A lone aspartate is the only charged residue in a largely hydrophobic site on the target, a bacterial nuclear transport factor 2 family protein. The binder is an antibody Fv, with heavy (HC) and light (LC) chains each numbered sequentially. All structures and binding outcomes here are computed, and none is measured.

Target sequence: MEAQELTKPIIESERVGQLHALARQYVLEGLGNKNFDAIPYANAVCLRAPLCPGGTANPITGKENLRNIWWAPLPDLLGEVKMLDSFVNQDLSAVCVEFHCQILLNPPVELRVMDRFQVNAEGKITDQENFFDPRDVTNPGWR

Starting design: VH: QITLKESGPTLVKPTQTLTLTCTFSGFSLTTPGIGVSWIRQPPGKALEWLALIRWDDKKGNNPSLKSRLTVTKDTSKNQVVLTMTNMDPVDTATYYCARYRIHRGSAYWGQGTLVTVSS VL: DIQMTQSPSSLSTSVGDRVTITCRASQGIWIFLAWYQQKPGKAPKLLIYEASNLQSGVASRFSGSGSGTDFTFTISSLQPEDVATYFCQQGYPNTSTFGQGTKLEIK

In the starting model, HC Arg54 forms a salt bridge with that aspartate, target Asp76. LC Trp30, Ile31 and Phe32 of CDR-L1 cover hydrophobic target residues, CDR-L2 hydrogen-bonds to target Asn106, and CDR-L3 rests against a target helix. This design is the first running best, and each mutant derives from the running best of the moment.

## Mutant 1

With HC Arg104→His + LC Gly28→Met + LC Ile29→Trp + LC Ile31→Met, the predicted outcome for binding is a steep decline. Beforehand, HC Arg104 in CDR-H3 hydrogen-bonds to target Asn106, LC Ile29 pairs backbones with target Leu51, and LC Ile31 contacts target Leu105 and Val137. The mutant cannot be placed reliably, perhaps because larger side chains crowd CDR-L1 against the target's Leu51 loop.

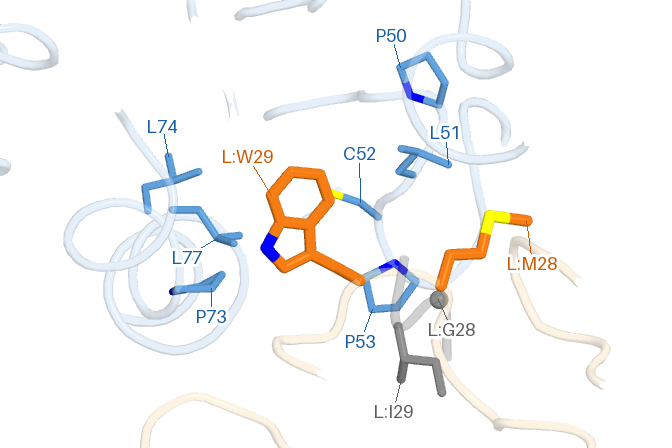
LC Gly28→Met + LC Ile29→Trp near target Leu51, Cys52 and Pro53, with old side chains gray, new ones orange and target residues blue. Throughout, dashed lines are the polar contacts of just the one model drawn; a bond that most other predictions lack is treated as absent in the text.

## Mutant 2

The predicted affinity of LC Trp30→Ile + LC Glu50→Thr decreases sharply. The original tryptophan spans target Leu51, Cys52, Phe132 and Val137, while the CDR-L2 glutamate hydrogen-bonds to target Asn106. Both replacements are shorter and may fall out of reach, although no dependable complex emerges to confirm this.

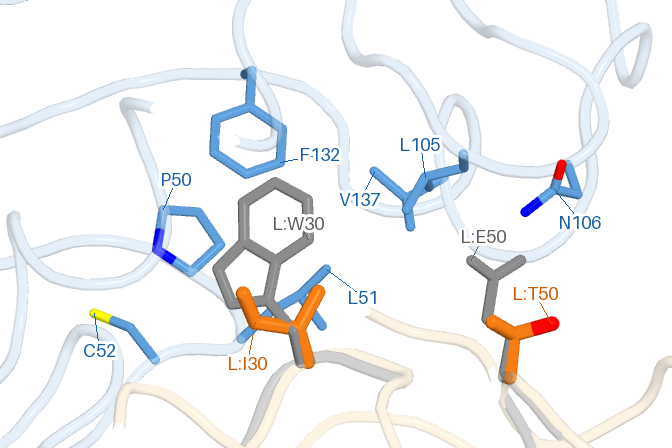
LC Trp30→Ile + LC Glu50→Thr, overlaid on the earlier pose near target Leu51, Asn106 and Phe132.

## Mutant 3

HC Trp55→Arg + LC Phe32→Val + LC Tyr49→His + LC Asn53→Gln is predicted to perform far worse than the running best. LC Phe32 originally lies against target Leu77 and Leu105, and LC Asn53 bonds to the target Asn106 backbone; the other two positions only graze the target. Lost aromatic coverage is a plausible cause, but the new binding geometry is uncertain.

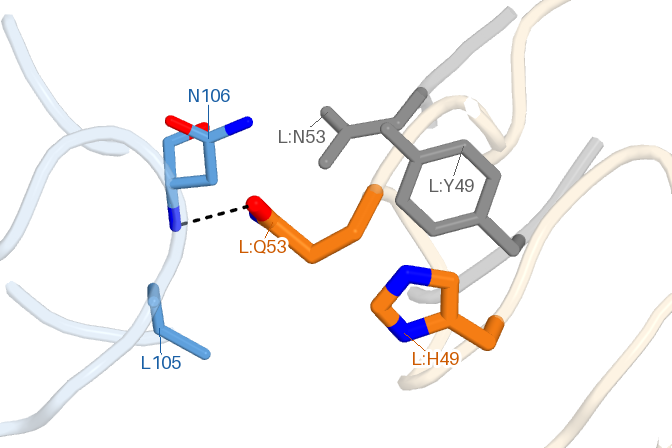
LC Asn53→Gln + LC Tyr49→His beside target Leu105 and Asn106.

## Mutant 4

HC Ile102→Val + HC Arg104→Lys + LC Gly28→Ala + LC Glu50→Asp: computed binding is far down against the running best. The binder shifts, and HC Lys104 pairs with target Asp76 instead of contacting Asn106, while HC Arg54 loses its salt bridge. HC Val102 leaves target Asp76, and LC Asp50 lacks the glutamate's bonds to target Asn106. Conserving charge appears insufficient when reach and shape change.

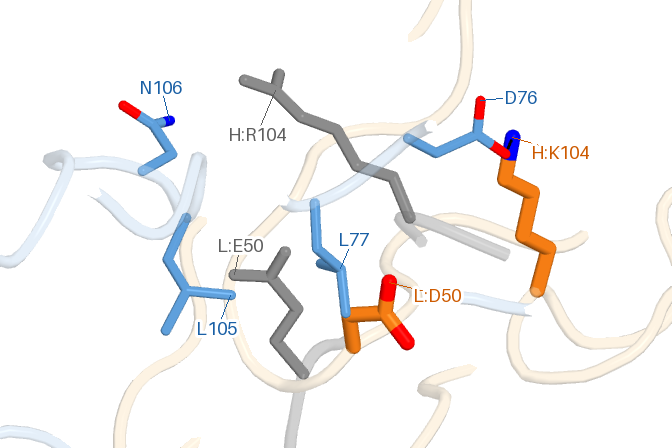
LC Glu50→Asp + HC Arg104→Lys with target Asp76, Leu77, Leu105 and Asn106.

## Mutant 5

In a word, the prediction for HC Gly33→Arg + LC Pro93→Tyr is better. In CDR-H1, where glycine had no stable contact, arginine reaches far enough to hydrogen-bond to the target Asp76 backbone. In CDR-L3, the broader tyrosine extends contact from target Ala72 to Pro73. Either gain could offset the lost backbone pairing between CDR-L1 and target Leu51. Both changes enter the running best.

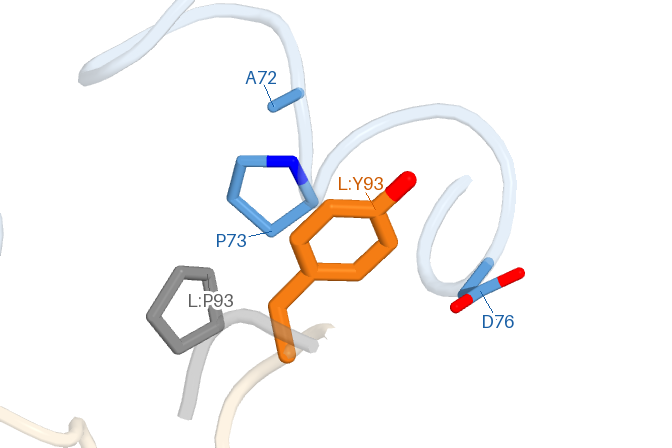
LC Pro93→Tyr near target Ala72, Pro73 and Asp76, with the old binder overlaid on the new pose.

## Mutant 6

HC His103→Leu + LC Phe32→Leu loses heavily in predicted binding. In CDR-H3, HC Leu103 keeps the histidine's contact with target Leu77 but not Asp76. LC Leu32 only brushes target Leu77 and Leu105, suggesting that the phenyl ring bridges these leucines better than a smaller aliphatic group.

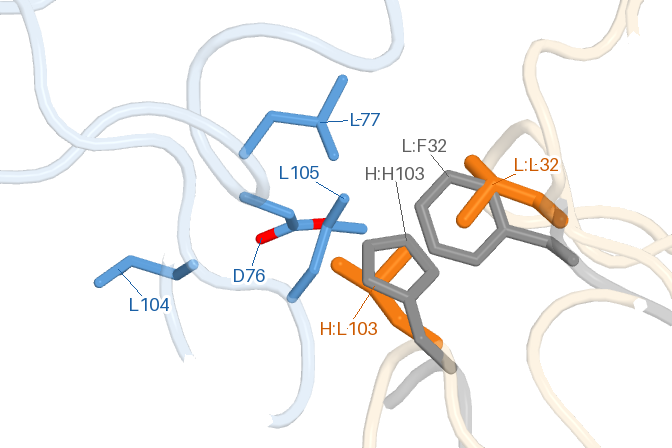
HC His103→Leu + LC Phe32→Leu among target Asp76, Leu77 and Leu105.

## Mutant 7

With HC Arg104→Thr + LC Trp30→Val, predicted binding is essentially unchanged. HC Thr104 scarcely reaches target Asn106, and LC Val30 retains target Leu51 but gives up Leu77 and Val137. New contacts may compensate, as HC Arg33 engages target Leu104 and LC Ile31 meets target Val137. Mutant 5 remains the running best.

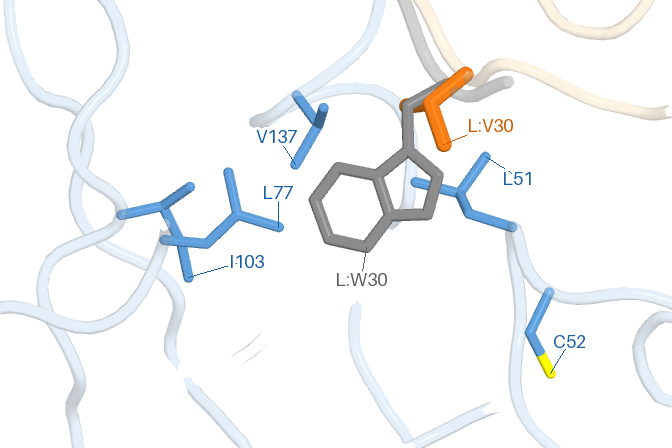
LC Trp30→Val near target Leu51, Leu77 and Val137.

## Mutant 8

The modelled affinity of LC Trp30→Ile + LC Ile31→Leu + LC Tyr49→Thr + LC Tyr93→Asn decreases greatly. LC Ile30 holds only target Leu51, LC Leu31 keeps target Leu105, and LC Asn93 loses close contact with target Ala72 and Pro73. Framework residue LC Thr49 no longer reaches target Asn106, and neighbouring LC Glu50 loses its bond to that side chain. The cost may be cumulative.

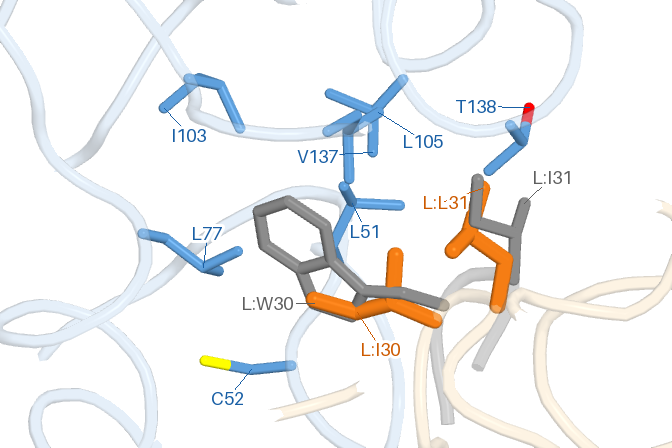
LC Trp30→Ile + LC Ile31→Leu near target Leu51, Leu105 and Val137.

## Mutant 9

HC Arg33→Gly + HC Arg104→Pro + LC Glu50→Tyr + LC Tyr93→Phe is expected to bind much worse than the running best. The changes remove side chains that bond to target Asp76 and Asn106, and proline may distort CDR-H3. Without a trustworthy model of the complex, these explanations remain tentative.

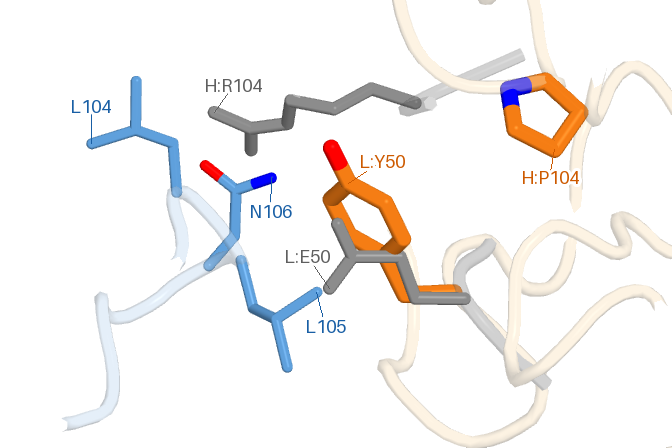
LC Glu50→Tyr + HC Arg104→Pro, overlaid on the earlier pose beside target Leu104, Leu105 and Asn106.

## Mutant 10

HC Arg33→Tyr + HC His103→Thr + LC Glu50→Asn + LC Tyr93→Val: predicted binding is down steeply from the running best. The replaced residues contact the target helix from Ala72 to Leu77 and the loop at Asn106. Altering both regions together may leave too little support, though the new contacts cannot be assigned.

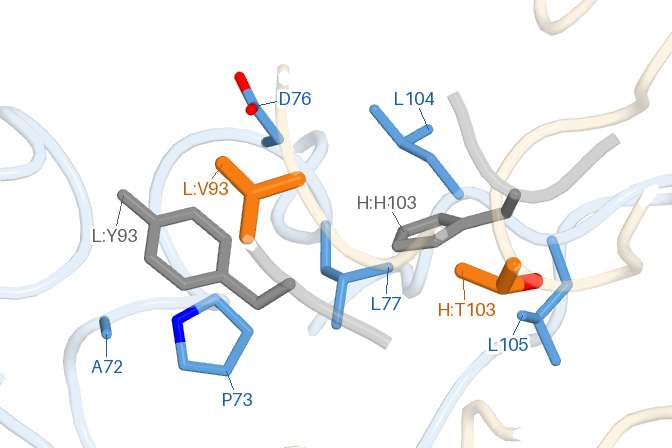
HC His103→Thr + LC Tyr93→Val near target Ala72, Pro73, Asp76 and Leu77.

## Mutant 11

In short, HC Arg33→Gln + HC Arg54→Pro + HC Arg104→Ala + LC Ile31→Val is predicted to be far worse. Target Asp76 loses its salt bridge to CDR-H2 and its backbone bond to CDR-H1. HC Ala104 falls short of target Asn106, LC Val31 only skims target Leu105, and the binder shifts. Removing positive charge around the aspartate probably contributes.

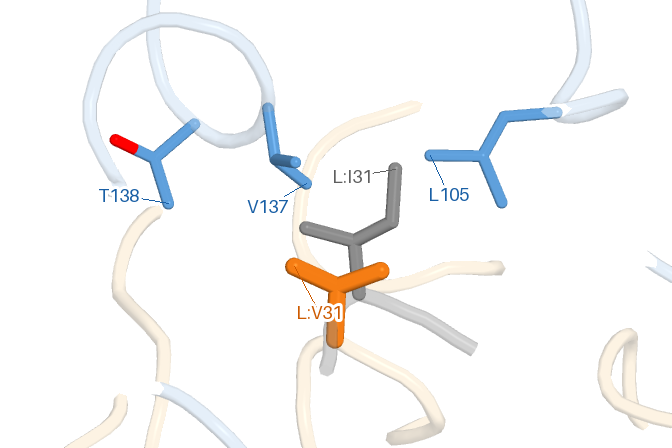
LC Ile31→Val beside target Leu105, Val137 and Thr138.

## Mutant 12

LC Phe32→Leu + LC Tyr49→Trp + LC Tyr92→Arg + LC Tyr93→Trp loses by a wide margin in computed binding. The rings at LC positions 32 and 92 previously covered target Leu77, Leu105 and Pro73. A smaller leucine and a charged arginine may suit these nonpolar surfaces poorly, but no convincing arrangement is found to check.

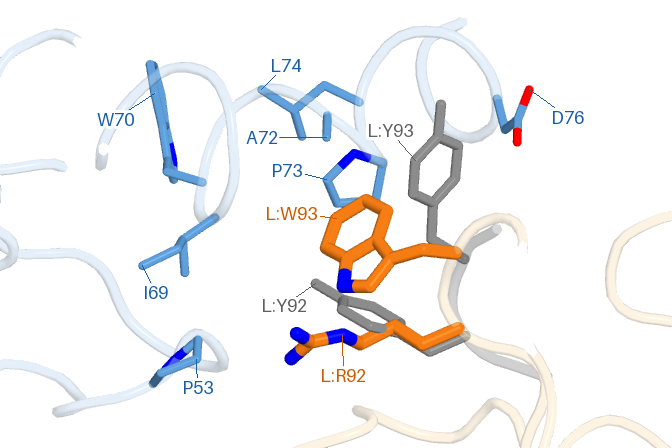
LC Tyr93→Trp + LC Tyr92→Arg, overlaid on the earlier pose near target Ile69, Ala72 and Pro73.

## Mutant 13

With HC Ile102→His + LC Ile31→Tyr + LC Tyr92→Leu + LC Tyr93→Asn, the expected outcome for binding is a large decline. Rings replace the isoleucines lying against target Asp76 and Leu105, while both tyrosines over target Pro73 give way to smaller residues. Poorer shape matching is a reasonable inference, although the mutant's placement is unresolved.

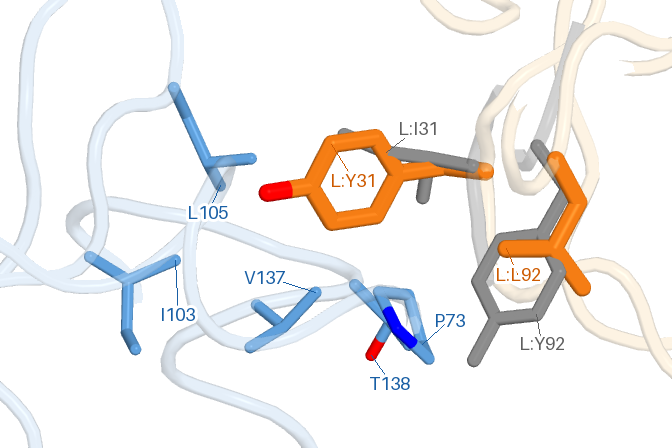
LC Ile31→Tyr + LC Tyr92→Leu, overlaid on the earlier pose near target Pro73, Leu105 and Val137.

## Mutant 14

The predicted affinity of HC His103→Leu + HC Ala107→Asp + LC Tyr93→Thr + LC Thr95→Val increases. HC Leu103 preserves contact with target Asp76 and Leu77, LC Thr93 keeps only target Ala72, and the other two positions make no persistent target contact. LC Trp30 gains target Phe132 and LC Ile31 gains target Val137, while some hydrogen bonding is lost.

These contacts do not single out a cause. The tolerance of HC Leu103 here does suggest that LC Phe32→Leu is the liability in mutant 6. All four changes enter the running best.

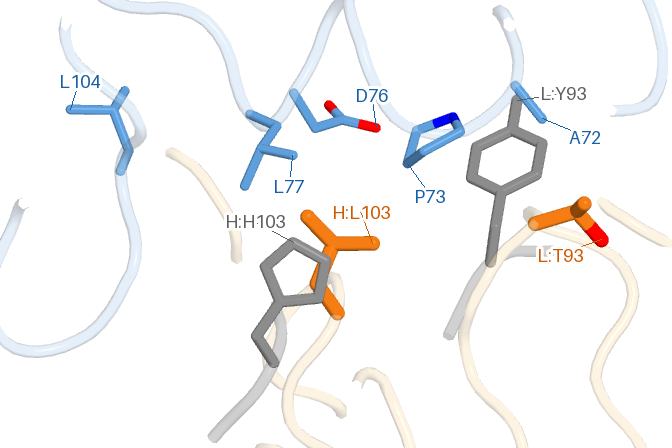
HC His103→Leu + LC Tyr93→Thr near target Ala72, Pro73, Asp76 and Leu77.

## Mutant 15

LC Tyr49→Met + LC Tyr92→Trp is predicted to perform much worse than the running best. Methionine lacks a hydroxyl and loses the hydrogen bond that LC Tyr49 now makes to target Asn106. LC Trp92 retains the bond to the target Ile69 backbone and contact with Pro73, but not Ala72, and LC Trp30 leaves target Phe132. Either change could be responsible.

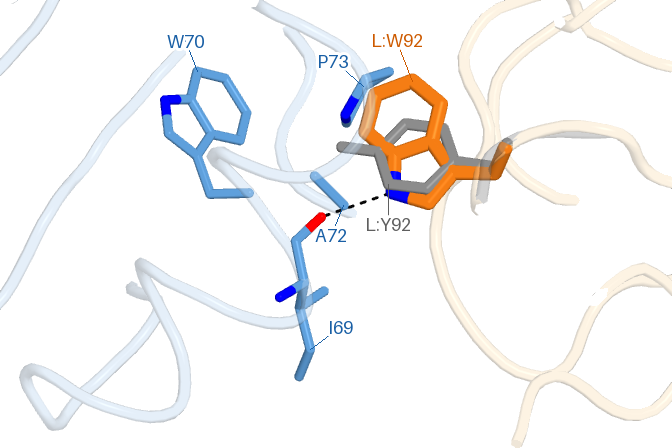
LC Tyr92→Trp beside target Ile69, Trp70, Ala72 and Pro73.

## Mutant 16

LC Trp30→Leu + LC Ile31→Tyr + LC Glu50→Tyr + LC Tyr92→Glu: modelled binding is far below the running best. The changes reshape the surface facing target Leu51, Leu105 and Val137, remove the glutamate bonded to target Asn106, and introduce charge where a ring covered target Pro73. Each could hurt, and no reliable structure distinguishes them.

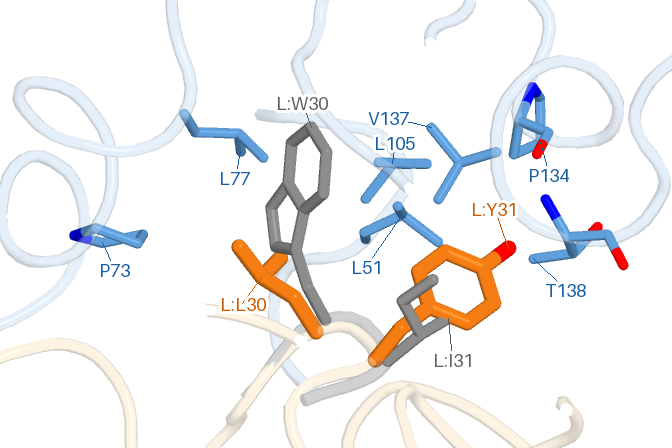
LC Trp30→Leu + LC Ile31→Tyr, overlaid on the earlier pose near target Leu51, Leu105 and Val137.

## The resulting design

Mutant 14 is the overall best and is predicted to bind far better than the start, with a confidently modelled interface. Relative to the start, it carries HC Gly33→Arg + HC His103→Leu + HC Ala107→Asp + LC Pro93→Thr + LC Thr95→Val.

Final design: VH: QITLKESGPTLVKPTQTLTLTCTFSGFSLTTPRIGVSWIRQPPGKALEWLALIRWDDKKGNNPSLKSRLTVTKDTSKNQVVLTMTNMDPVDTATYYCARYRILRGSDYWGQGTLVTVSS VL: DIQMTQSPSSLSTSVGDRVTITCRASQGIWIFLAWYQQKPGKAPKLLIYEASNLQSGVASRFSGSGSGTDFTFTISSLQPEDVATYFCQQGYTNVSTFGQGTKLEIK

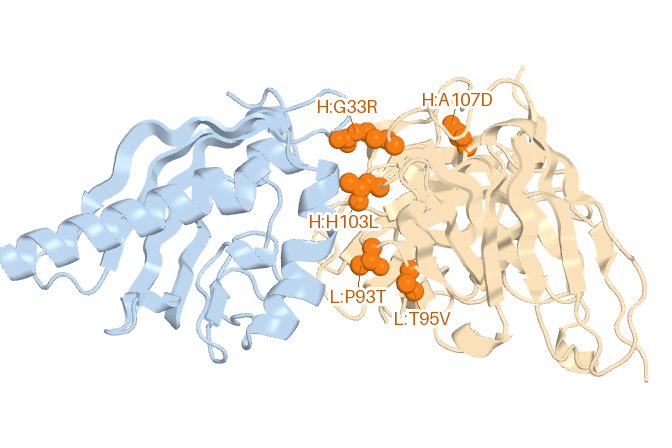
The whole final complex, with the target pale blue, the binder pale orange and side chains that differ from the start as orange spheres.

## What the predictions favor

Every mutant combines changes, so preferences at single positions are inferences. Over the target's hydrophobic patch, the predictions favor an aromatic LC Phe32 across target Leu77 and Leu105, with a branched LC Ile31 alongside. LC Trp30 gives broad coverage, although valine is tolerated in one combination.

Along the target helix, they favor LC Tyr92 over target Ala72 and Pro73, a positive HC Arg54 at target Asp76, and nonpolar HC Ile102 and Leu103 nearby. HC Arg33 arrives with an improvement but is not among the final contacts. At target Asn106, they favor hydrogen-bonding side chains: LC Tyr49, Glu50 and Asn53. LC position 93 and HC position 104 appear more flexible, each accepting threonine in a suitable context.

The changes to avoid are shrinking LC Phe32, replacing LC Ile31, Tyr49, Glu50 or Tyr92, and breaking the salt bridge to target Asp76. Each appears only in mutants with much weaker predicted binding, even when the replacement is chemically similar.